# Reworking an antibody Fv against E. coli CyaY

The target is the Escherichia coli iron-sulfur cluster assembly protein CyaY: MNDSEFHRLADQLWLTIEERLDDWDGDSDIDCEINGGVLTITFENGSKIIINRQEPLHQVWLATKQGGYHFDLKGDEWICDRSGETFWDLLEQAATQQAGETVSFR

The starting Fv is: VH: QVQLQQSGPRLVRPSQTLSLTCAISGDSVNSLFSLWSWIRQSPSRGLEWLGRTGYLGLWDNKYAVSVESRITVNPDTSRNQFTLQLNSVTPEDTALYYCARTAFLYMADGGFDYWGQGTLVTVSS VL: QSALTQPASVSGSPGQSITISCTGTSSDIGGGNYVHWYQQHPDKAPKVLLYENSRRASGVSSRFSGSKSGNTASLTISGLQAEDQADYHCQSGAGIDNIVFGGGTKLTVL

Here is the predicted structure of the unmutated complex.
Amino acid sequence: MNDSEFHRLADQLWLTIEERLDDWDGDSDIDCEINGGVLTITFENGSKIIINRQEPLHQVWLATKQGGYHFDLKGDEWICDRSGETFWDLLEQAATQQAGETVSFR
Amino acid sequence: QVQLQQSGPRLVRPSQTLSLTCAISGDSVNSLFSLWSWIRQSPSRGLEWLGRTGYLGLWDNKYAVSVESRITVNPDTSRNQFTLQLNSVTPEDTALYYCARTAFLYMADGGFDYWGQGTLVTVSS
Amino acid sequence: QSALTQPASVSGSPGQSITISCTGTSSDIGGGNYVHWYQQHPDKAPKVLLYENSRRASGVSSRFSGSKSGNTASLTISGLQAEDQADYHCQSGAGIDNIVFGGGTKLTVL
């Protein structure tokens, strides 16, 4: 995977998250903001999730209250390089915990 | 470049409170997802993580179970530092104390990329 | 909180390769958690050597490499040099908390 392909695939990921949160209709407020390529999710209790890209590594990085995770693209899924879990599973788990209600992006 | 500079007394009497300070330069104690830890080292227990403070959108503190009833770690944004308070010390708390940073947005989930110089604290009558 | 198991000491001659093991459990290394390695010279603070199993910190020689399999992580030092004589600590844990260190390994260069 070259740098241009990584940028395109990461941009798709960012857009999916932003669109899902723009349409968010749950009981608690969830805000999404993108600045300088960094996606920040802010929950009603003030806690945050940060999603960033590490271009030299072609990785997506996820920082949550439960931990930090780094993802490689394997086939068509972003897979955590330490746990083997998918990006969507880990994001949904952390977002659900921090929101206090079920949050889904799929 | 990040630097961590420690200060505090080196001799503490049993039952008193051990207090140490770690001053930060090159980073901010309230940087989002930077964690600021205290770790001690003794010949009998090696390196032992004690606890940390961190700004995750709100201030979040976590402590090792072994000391959680006696420890407090506090940030001080106005002085750009963080502190350790360990209450009711005994001679078993004699150790070399370090402060350390985790910046898991950039390097290591759970790792310590910068360390203070160390403070040897002796707990003795 | 459980400690990771390292050999107490390892020795080697200049130019040789040596490996230091770090063994944990399913609650740390075996649970899909990163392993970090620190080098500590006498009377100095630990310095991060490898992070996230195998990534070298800035300025660290390519002679240092790391790997992880199951419950065990390994630090390998190739082309051993006198300045490699130090204590080496492994560290793991679950997420941003539950930090555990190994007991440390004293490397002697003969």
């Amino acid at each position: 995977m070259n740098d241009s392909e990584f940028h395109r695939l990461a941009d798709q990921l960012w857009l999916t998250i932003e669109e899902r949160l723009d349409d968010w209709d749950g009981d608690s407020d969830i805000d999404c903001e993108i600045n300088g390529g960094v996606l920040t999710i802010t929950f009603e209790n003030g806690s945050k999730i940060i999603i960033n890209r590490q271009e030299p590594l072609h990785q997506v990085w996820l920082a949550t209250k439960q931990g930090g995770y780094h993802f490689d693209l394997k086939g068509d899924e972003w897979i955590c390089d330490r746990s083997g879990e998918t990006f969507w599973d880990l994001l949904e788990q952390a977002a659900t915990q921090q929101a206090g209600e079920t949050v889904s992006f799929r | 470049q990040v630097q961590l500079q420690q200060s505090g007394p080196r001799l503490v009497r049993p039952s008193q409170t051990l207090s140490l300070t770690c001053a930060i330069s090159g980073d901010s104690v309230n940087s989002l997802f930077s964690l600021w830890s205290w770790i001690r080292q003794s010949p009998s227990r090696g390196l032992e993580w004690l606890g940390r403070t961190g700004y995750l959108g709100l201030w979040d503190n976590k402590y090792a179970v072994s000391v959680e009833s006696r420890i407090t770690v506090n940030p001080d944004t106005s002085r750009n530092q963080f502190t350790l308070q360990l209450n009711s010390v005994t001679p078993e708390d004699t150790a070399l104390y370090y402060c350390a940073r985790t910046a898991f947005l950039y390097m290591a989930d759970g790792g310590f990329d910068y360390w203070g110089q160390g403070t040897l604290v002796t707990v003795s009558s | 909180q459980s400690a990771l198991t390292q050999p107490a000491s390892v020795s080697g001659s200049p130019g040789q390769s040596i490996t230091i093991s770090c063994t944990g459990t399913s609650s740390d290394i075996g649970g899909g958690n990163y392993v970090h390695w620190y080098q500590q010279h006498p009377d100095k603070a630990p310095k991060v050597l490898l992070y996230e199993n195998s990534r070298r910190a800035s300025g660290v020689s390519s002679r240092f490499s790391g790997s992880k399999s199951g419950n065990t992580a390994s630090l390998t030092i190739s082309g051993l040099q006198a300045e490699d004589q130090a204590d080496y600590h492994c560290q793991s844990g679950a997420g941003i908390d539950n930090i555990v260190f190994g007991g440390g390994t004293k490397l002697t260069v003969l």

The site covers several CyaY strands and adjoining loops. Heavy Leu32 and heavy Phe33 lie against the target's Lys48 and Ile50, the backbone of heavy Leu56 hydrogen-bonds to that of Lys48, and the light chain meets a polar patch formed by His70, Asp81 and Arg82.

Residues marked heavy or light are the antibody's, unmarked ones are CyaY's, and numbering is sequential along each chain. All structures and binding outcomes here come from computational prediction, with nothing measured.

## CDR-H2 and the polar patch

The first mutant has tyrosine in place of heavy Gly57, glutamate in place of light Asn33 and glutamine in place of light Gly95. Predicted affinity is far lower. No reliable pose emerges, so explanations are tentative: tyrosine may crowd the Gly46 to Lys48 strand, which the glycine only grazes.

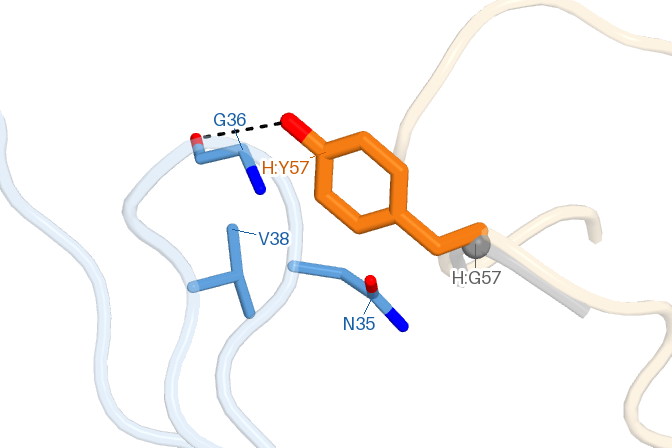
Tyrosine in place of heavy Gly57 with Asn35, Gly36 and Val38, the old binder overlaid on the new pose (old side chain gray, new orange, target blue). In every panel, a dashed line is a polar contact in that particular model; the text counts only contacts that most of the models share.

With aspartate in place of heavy Leu56, asparagine in place of light Glu52 and aspartate in place of light Gly95, the modelled interaction gets slightly stronger. Heavy Asp56 keeps the backbone bond and adds a salt bridge to Lys65, perhaps offsetting the lost hydrogen bond from light Glu52 to His70. Light Asp95 makes no lasting contact. This becomes the parent sequence, the best so far and the basis for further mutants.

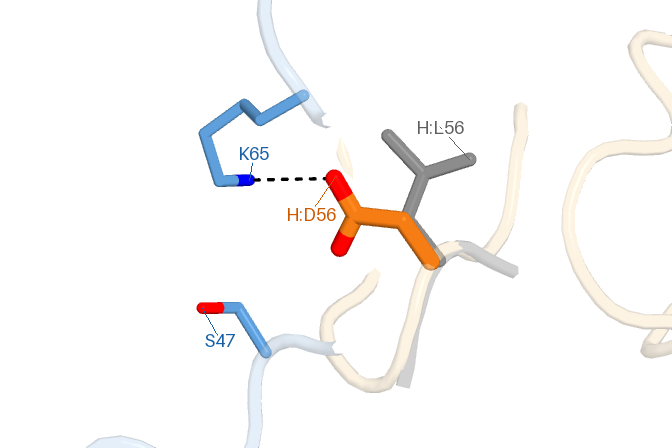
Aspartate in place of heavy Leu56, with Ser47 and Lys65.

Aspartate in place of heavy Leu32, valine in place of heavy Phe104 and lysine in place of light Arg55 are together predicted to be neutral. The aspartate trades Ile50 packing for a Lys48 salt bridge, valine loses Ala63 and Gly68, and lysine preserves the Asp81 salt bridge. Gains and losses may cancel, and none is kept.

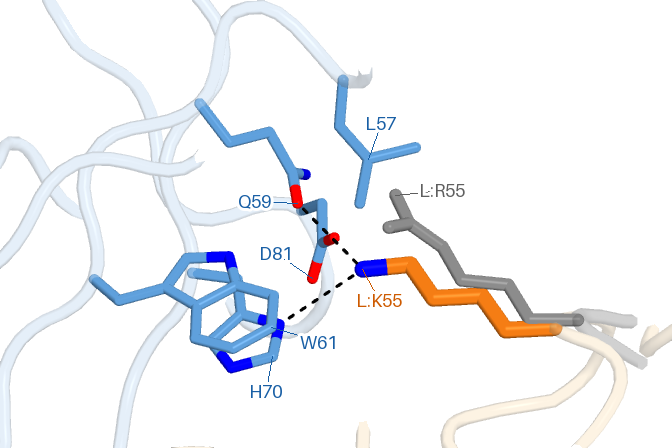
Lysine in place of light Arg55, with Gln59, His70 and Asp81.

Next come phenylalanine in place of heavy Asp56, serine in place of heavy Ala108 and glutamate in place of light Asn52. Predicted affinity is higher, and all three join the parent sequence. The ring rests against Lys65, whose long side chain offers nonpolar surface, while heavy Asp60 takes over the salt bridge. Light Glu52 regains its His70 hydrogen bond and the serine skims Trp61. No single mutation can be credited.

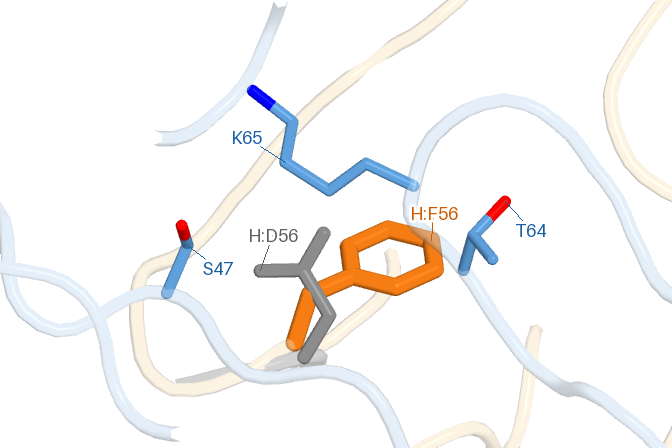
Phenylalanine in place of heavy Asp56, with Ser47, Thr64 and Lys65.

## The strand surface around Ile50 and Ala63

Tyrosine in place of heavy Asp109 is predicted to be tolerated, without gain, and is dropped. The aspartate only brushes Gly68 here, whereas tyrosine contacts Gly67 and hydrogen-bonds to the Thr64 backbone. However, the pose shifts and CDR-H1 loses some packing on Lys48 and Ile50, which may offset the new contacts.

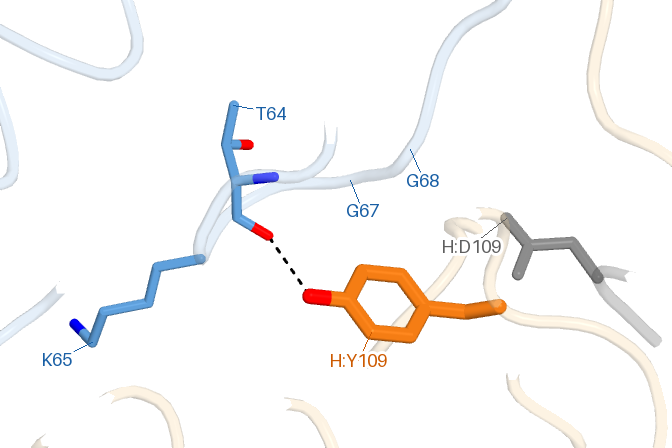
Tyrosine in place of heavy Asp109 with Thr64, Gly67 and Gly68, the old binder overlaid on the new pose.

Isoleucine in place of heavy Phe104 is predicted to be slightly beneficial and enters the parent sequence. The ring spans Ala63, Gly67 and Gly68, while isoleucine keeps only Ala63. A compact branched side chain may sit more comfortably here, though the contacts alone do not explain the gain.

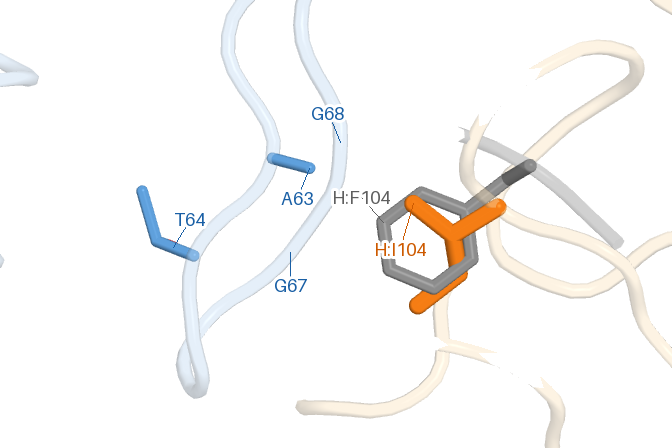
Isoleucine in place of heavy Phe104, with Ala63, Gly67 and Gly68.

With leucine in place of heavy Phe33, the modelled interaction gets weaker. Leucine still reaches Ile50 and Ala63 but gives up Lys48 and Thr64. The broad aromatic ring apparently covers this surface better, so it stays.

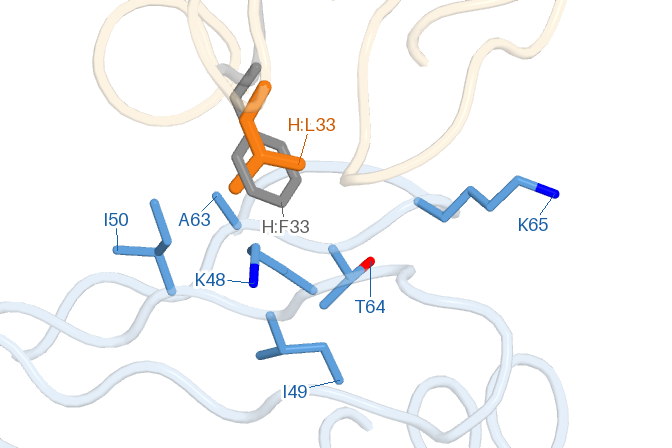
Leucine in place of heavy Phe33, with Lys48, Ile50, Ala63 and Thr64.

Isoleucine in place of heavy Leu105 is predicted to be harmless but no better. Packing against Ile50 loosens, while light Asn33 gains a hydrogen bond to Arg82, possibly compensating. The parent sequence keeps leucine.

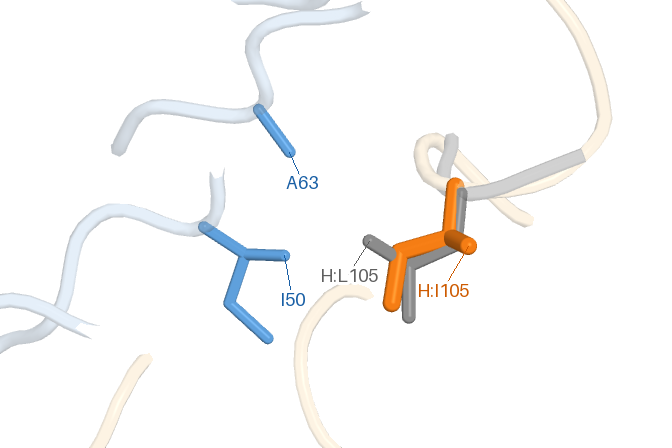
Isoleucine in place of heavy Leu105, with Ile50 and Ala63.

## The Trp61 and Asp81 side and neighboring contacts

Combining lysine in place of heavy Tyr106, lysine in place of light Arg55 and valine in place of light Ala94 leaves predicted affinity about the same. In these models all three positions have at most glancing contact before and after, so little seems to be at stake. None is adopted.

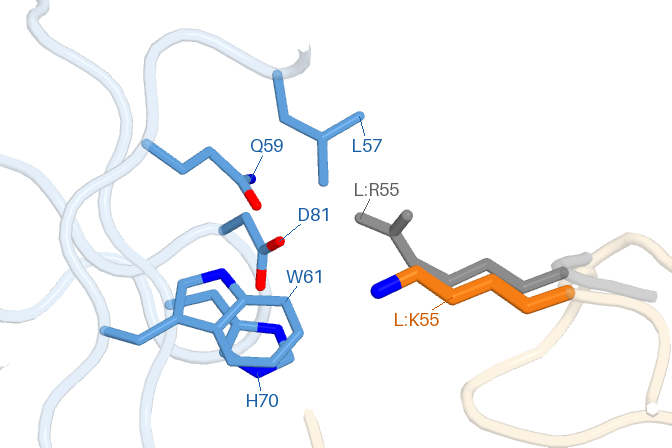
Lysine in place of light Arg55, with Trp61, His70 and Asp81.

Tyrosine in place of heavy Phe56, leucine in place of heavy Ile104 and asparagine in place of light Tyr34 are jointly predicted to be severely damaging. Heavy Tyr56 keeps the old contacts, but leucine leaves Ala63 and the pose moves. The short asparagine loses hydrogen bonds to His70 and Asp81, along with packing on Asp81 and Arg82. That makes it a likely, though unproven, contributor.

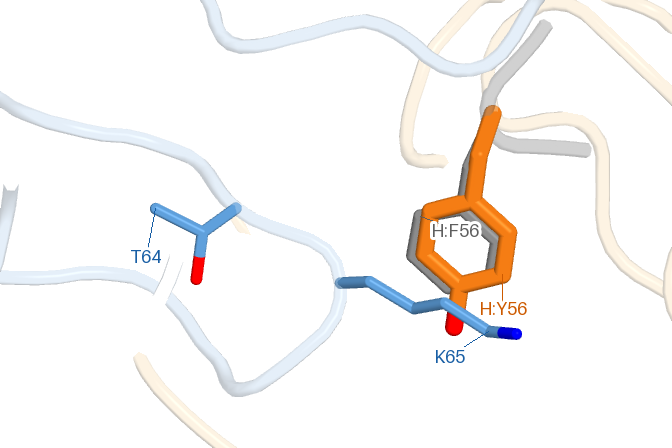
Tyrosine in place of heavy Phe56, with Thr64 and Lys65.

For serine in place of heavy Asn30, aspartate in place of heavy Leu32 and arginine in place of heavy Met107, predicted affinity is lower. Serine and arginine make little or no contact, and aspartate again pairs with Lys48. That aspartate also appears in a neutral mutant, so it is hard to blame alone. The loss of heavy Asp60's salt bridge to Lys65 may contribute.

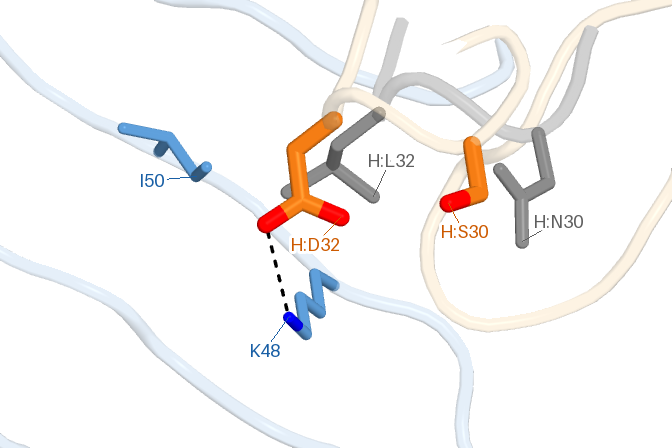
Aspartate in place of heavy Leu32 and serine in place of heavy Asn30, with Lys48 and Ile50.

A mutant with valine in place of heavy Ile104, lysine in place of heavy Tyr106 and valine in place of light Ala94 is predicted to be neutral and is set aside. Heavy Val104, branched like isoleucine, holds Ala63 and adds Gly67, suggesting a conservative swap. The other two positions remain peripheral.

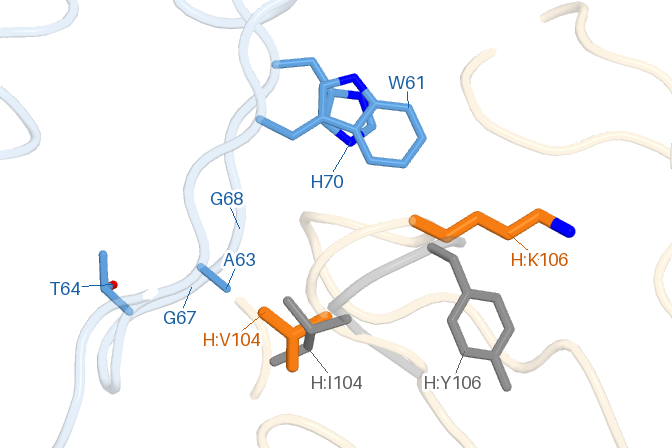
Valine in place of heavy Ile104 and lysine in place of heavy Tyr106, with Trp61, Ala63, Gly67 and His70.

With lysine in place of heavy Tyr106, arginine in place of heavy Met107 and glutamate in place of light Ala94, the modelled interaction is essentially unchanged in strength. Unlike methionine, arginine lies against Trp61 and His70 and forms a salt bridge with Asp81, and glutamate gains a backbone hydrogen bond with Arg82. Light Tyr34 loses its His70 bond, however, so the additions may partly displace existing interactions. The parent sequence stands.

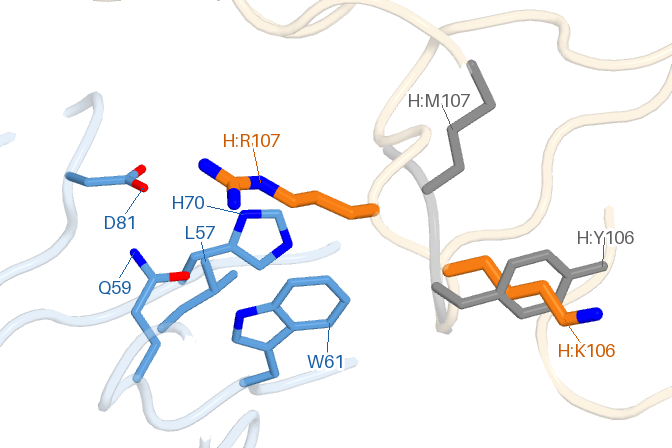
Arginine in place of heavy Met107 and lysine in place of heavy Tyr106, with Trp61, His70 and Asp81.

## The Lys65 loop and its flanking strands

Aspartate in place of heavy Gly57, tyrosine in place of heavy Asp60 and tyrosine in place of light Asp95 are predicted to be very harmful as a set. There is no trustworthy pose to inspect. Lys65 loses its acidic partner, and this second replacement of heavy Gly57 again suggests, without proving, that there is little room for a side chain.

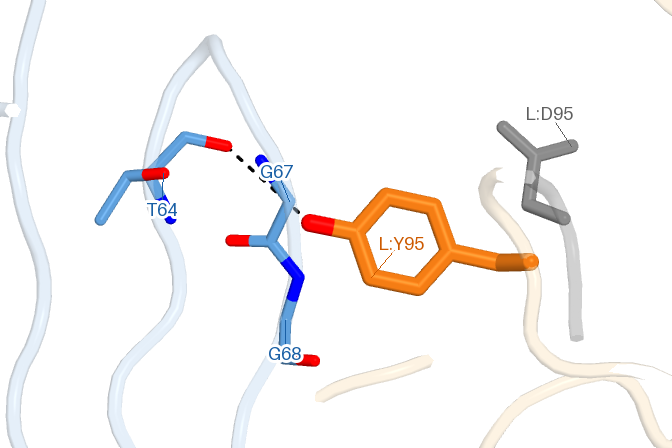
Tyrosine in place of light Asp95 with Thr64, Gly67 and Gly68, the old binder overlaid on the new pose.

Given serine in place of heavy Asp60, phenylalanine in place of heavy Ile104 and methionine in place of heavy Tyr106, the modelled interaction gets weaker. Uncharged serine cannot keep the Lys65 salt bridge, and phenylalanine undoes an earlier small gain. Methionine's new contact with the target's Asn52 apparently does not make up the difference.

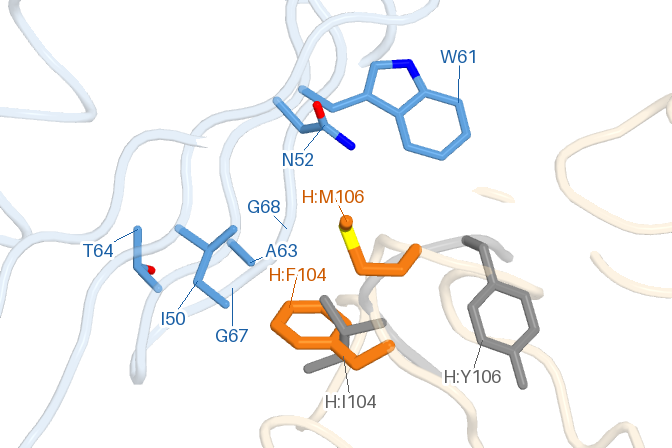
Phenylalanine in place of heavy Ile104 and methionine in place of heavy Tyr106, with target Asn52, Trp61 and Ala63.

Valine in place of heavy Ile104, proline in place of heavy Tyr106 and tyrosine in place of light Gly32 are together predicted to be deleterious. Tyrosine adds packing on Arg82 and Ser83, but valine slips from Ala63 to Gly67. Since this valine also occurs in neutral mutants, suspicion falls on proline constraining CDR-H3 or on the tyrosine's bulk.

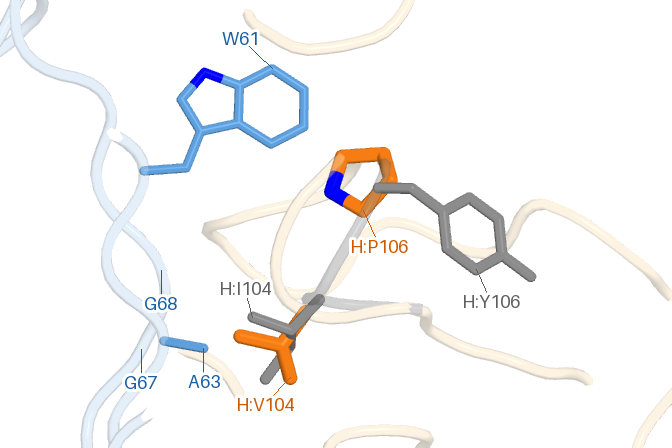
Valine in place of heavy Ile104 and proline in place of heavy Tyr106, with Trp61, Ala63 and Gly67.

Threonine in place of heavy Leu58 leaves predicted affinity level and is not retained. The smaller residue exchanges Asn45, Ser47 and Lys65 for Gly46. Heavy Asp60's salt bridge also disappears, so that bridge seems dispensable here, perhaps because heavy Asp109 and light Asn33 gain contacts.

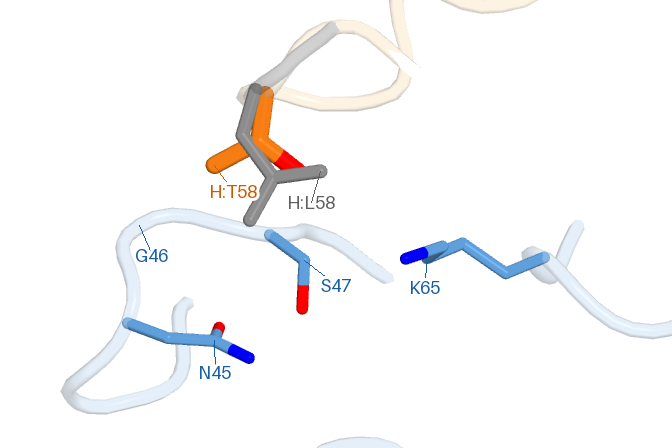
Threonine in place of heavy Leu58, with Asn45, Gly46, Ser47 and Lys65.

With glutamate in place of heavy Phe33, glutamine in place of heavy Phe56 and glutamine in place of heavy Asp109, predicted affinity is far lower. Glutamate loses nearly all the ring's contacts and puts a charge near nonpolar Ile50, probably a costly change. Heavy Gln56 keeps the Lys48 backbone bond but leaves Lys65, and heavy Gln109 turns from Gly67 and Gly68 to Arg82.

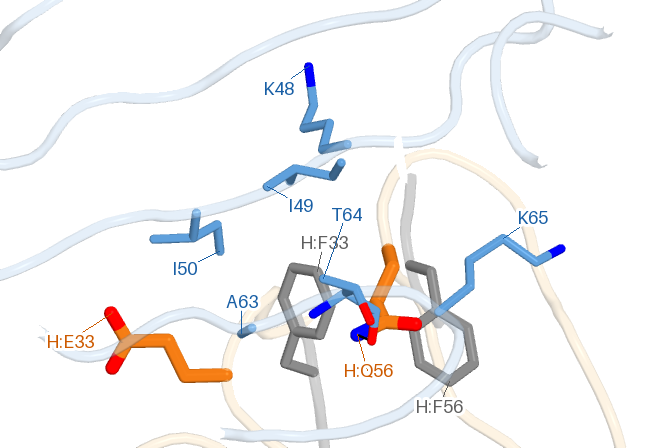
Glutamine in place of heavy Phe56 and glutamate in place of heavy Phe33, with Lys48, Ile50, Thr64 and Lys65.

## The whole interface

The best design carries heavy Phe56, heavy Ile104, heavy Ser108 and light Asp95, with light Glu52 restored. Its predicted affinity is much higher than that of the starting Fv.

Its sequence is: VH: QVQLQQSGPRLVRPSQTLSLTCAISGDSVNSLFSLWSWIRQSPSRGLEWLGRTGYFGLWDNKYAVSVESRITVNPDTSRNQFTLQLNSVTPEDTALYYCARTAILYMSDGGFDYWGQGTLVTVSS VL: QSALTQPASVSGSPGQSITISCTGTSSDIGGGNYVHWYQQHPDKAPKVLLYENSRRASGVSSRFSGSKSGNTASLTISGLQAEDQADYHCQSGADIDNIVFGGGTKLTVL

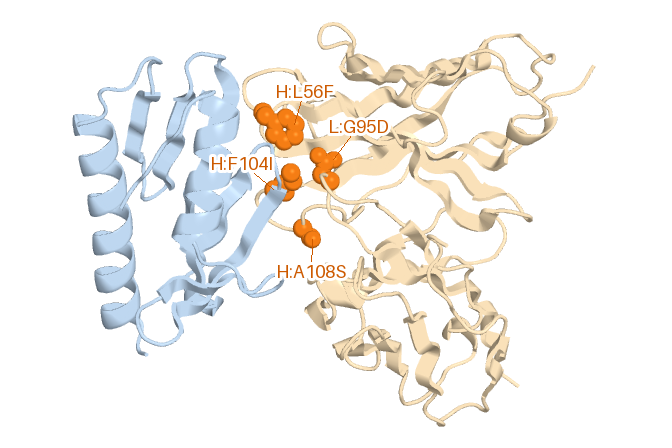
The final complex, with CyaY pale blue, the Fv pale orange and side chains that differ from the start as orange spheres.

The predictions favor nonpolar cover over Ile50 and Ala63: an aromatic ring at heavy 33, supported by leucines at heavy 32 and 105, and a compact branched residue at heavy 104. Around Lys65, they favor phenylalanine at heavy 56, its backbone bonded to Lys48, together with aspartate at heavy 60. On the polar patch, they favor light Tyr34 and light Glu52 as hydrogen-bond partners. The preferences at heavy 33 and 104 have support from single mutations, while most others are inferred from combinations.

The models argue against shrinking or charging heavy Phe33 and, less directly, against replacing heavy Gly57, shortening light Tyr34 or putting proline at heavy 106. Extra peripheral contacts, even salt bridges, do not reliably raise predicted affinity.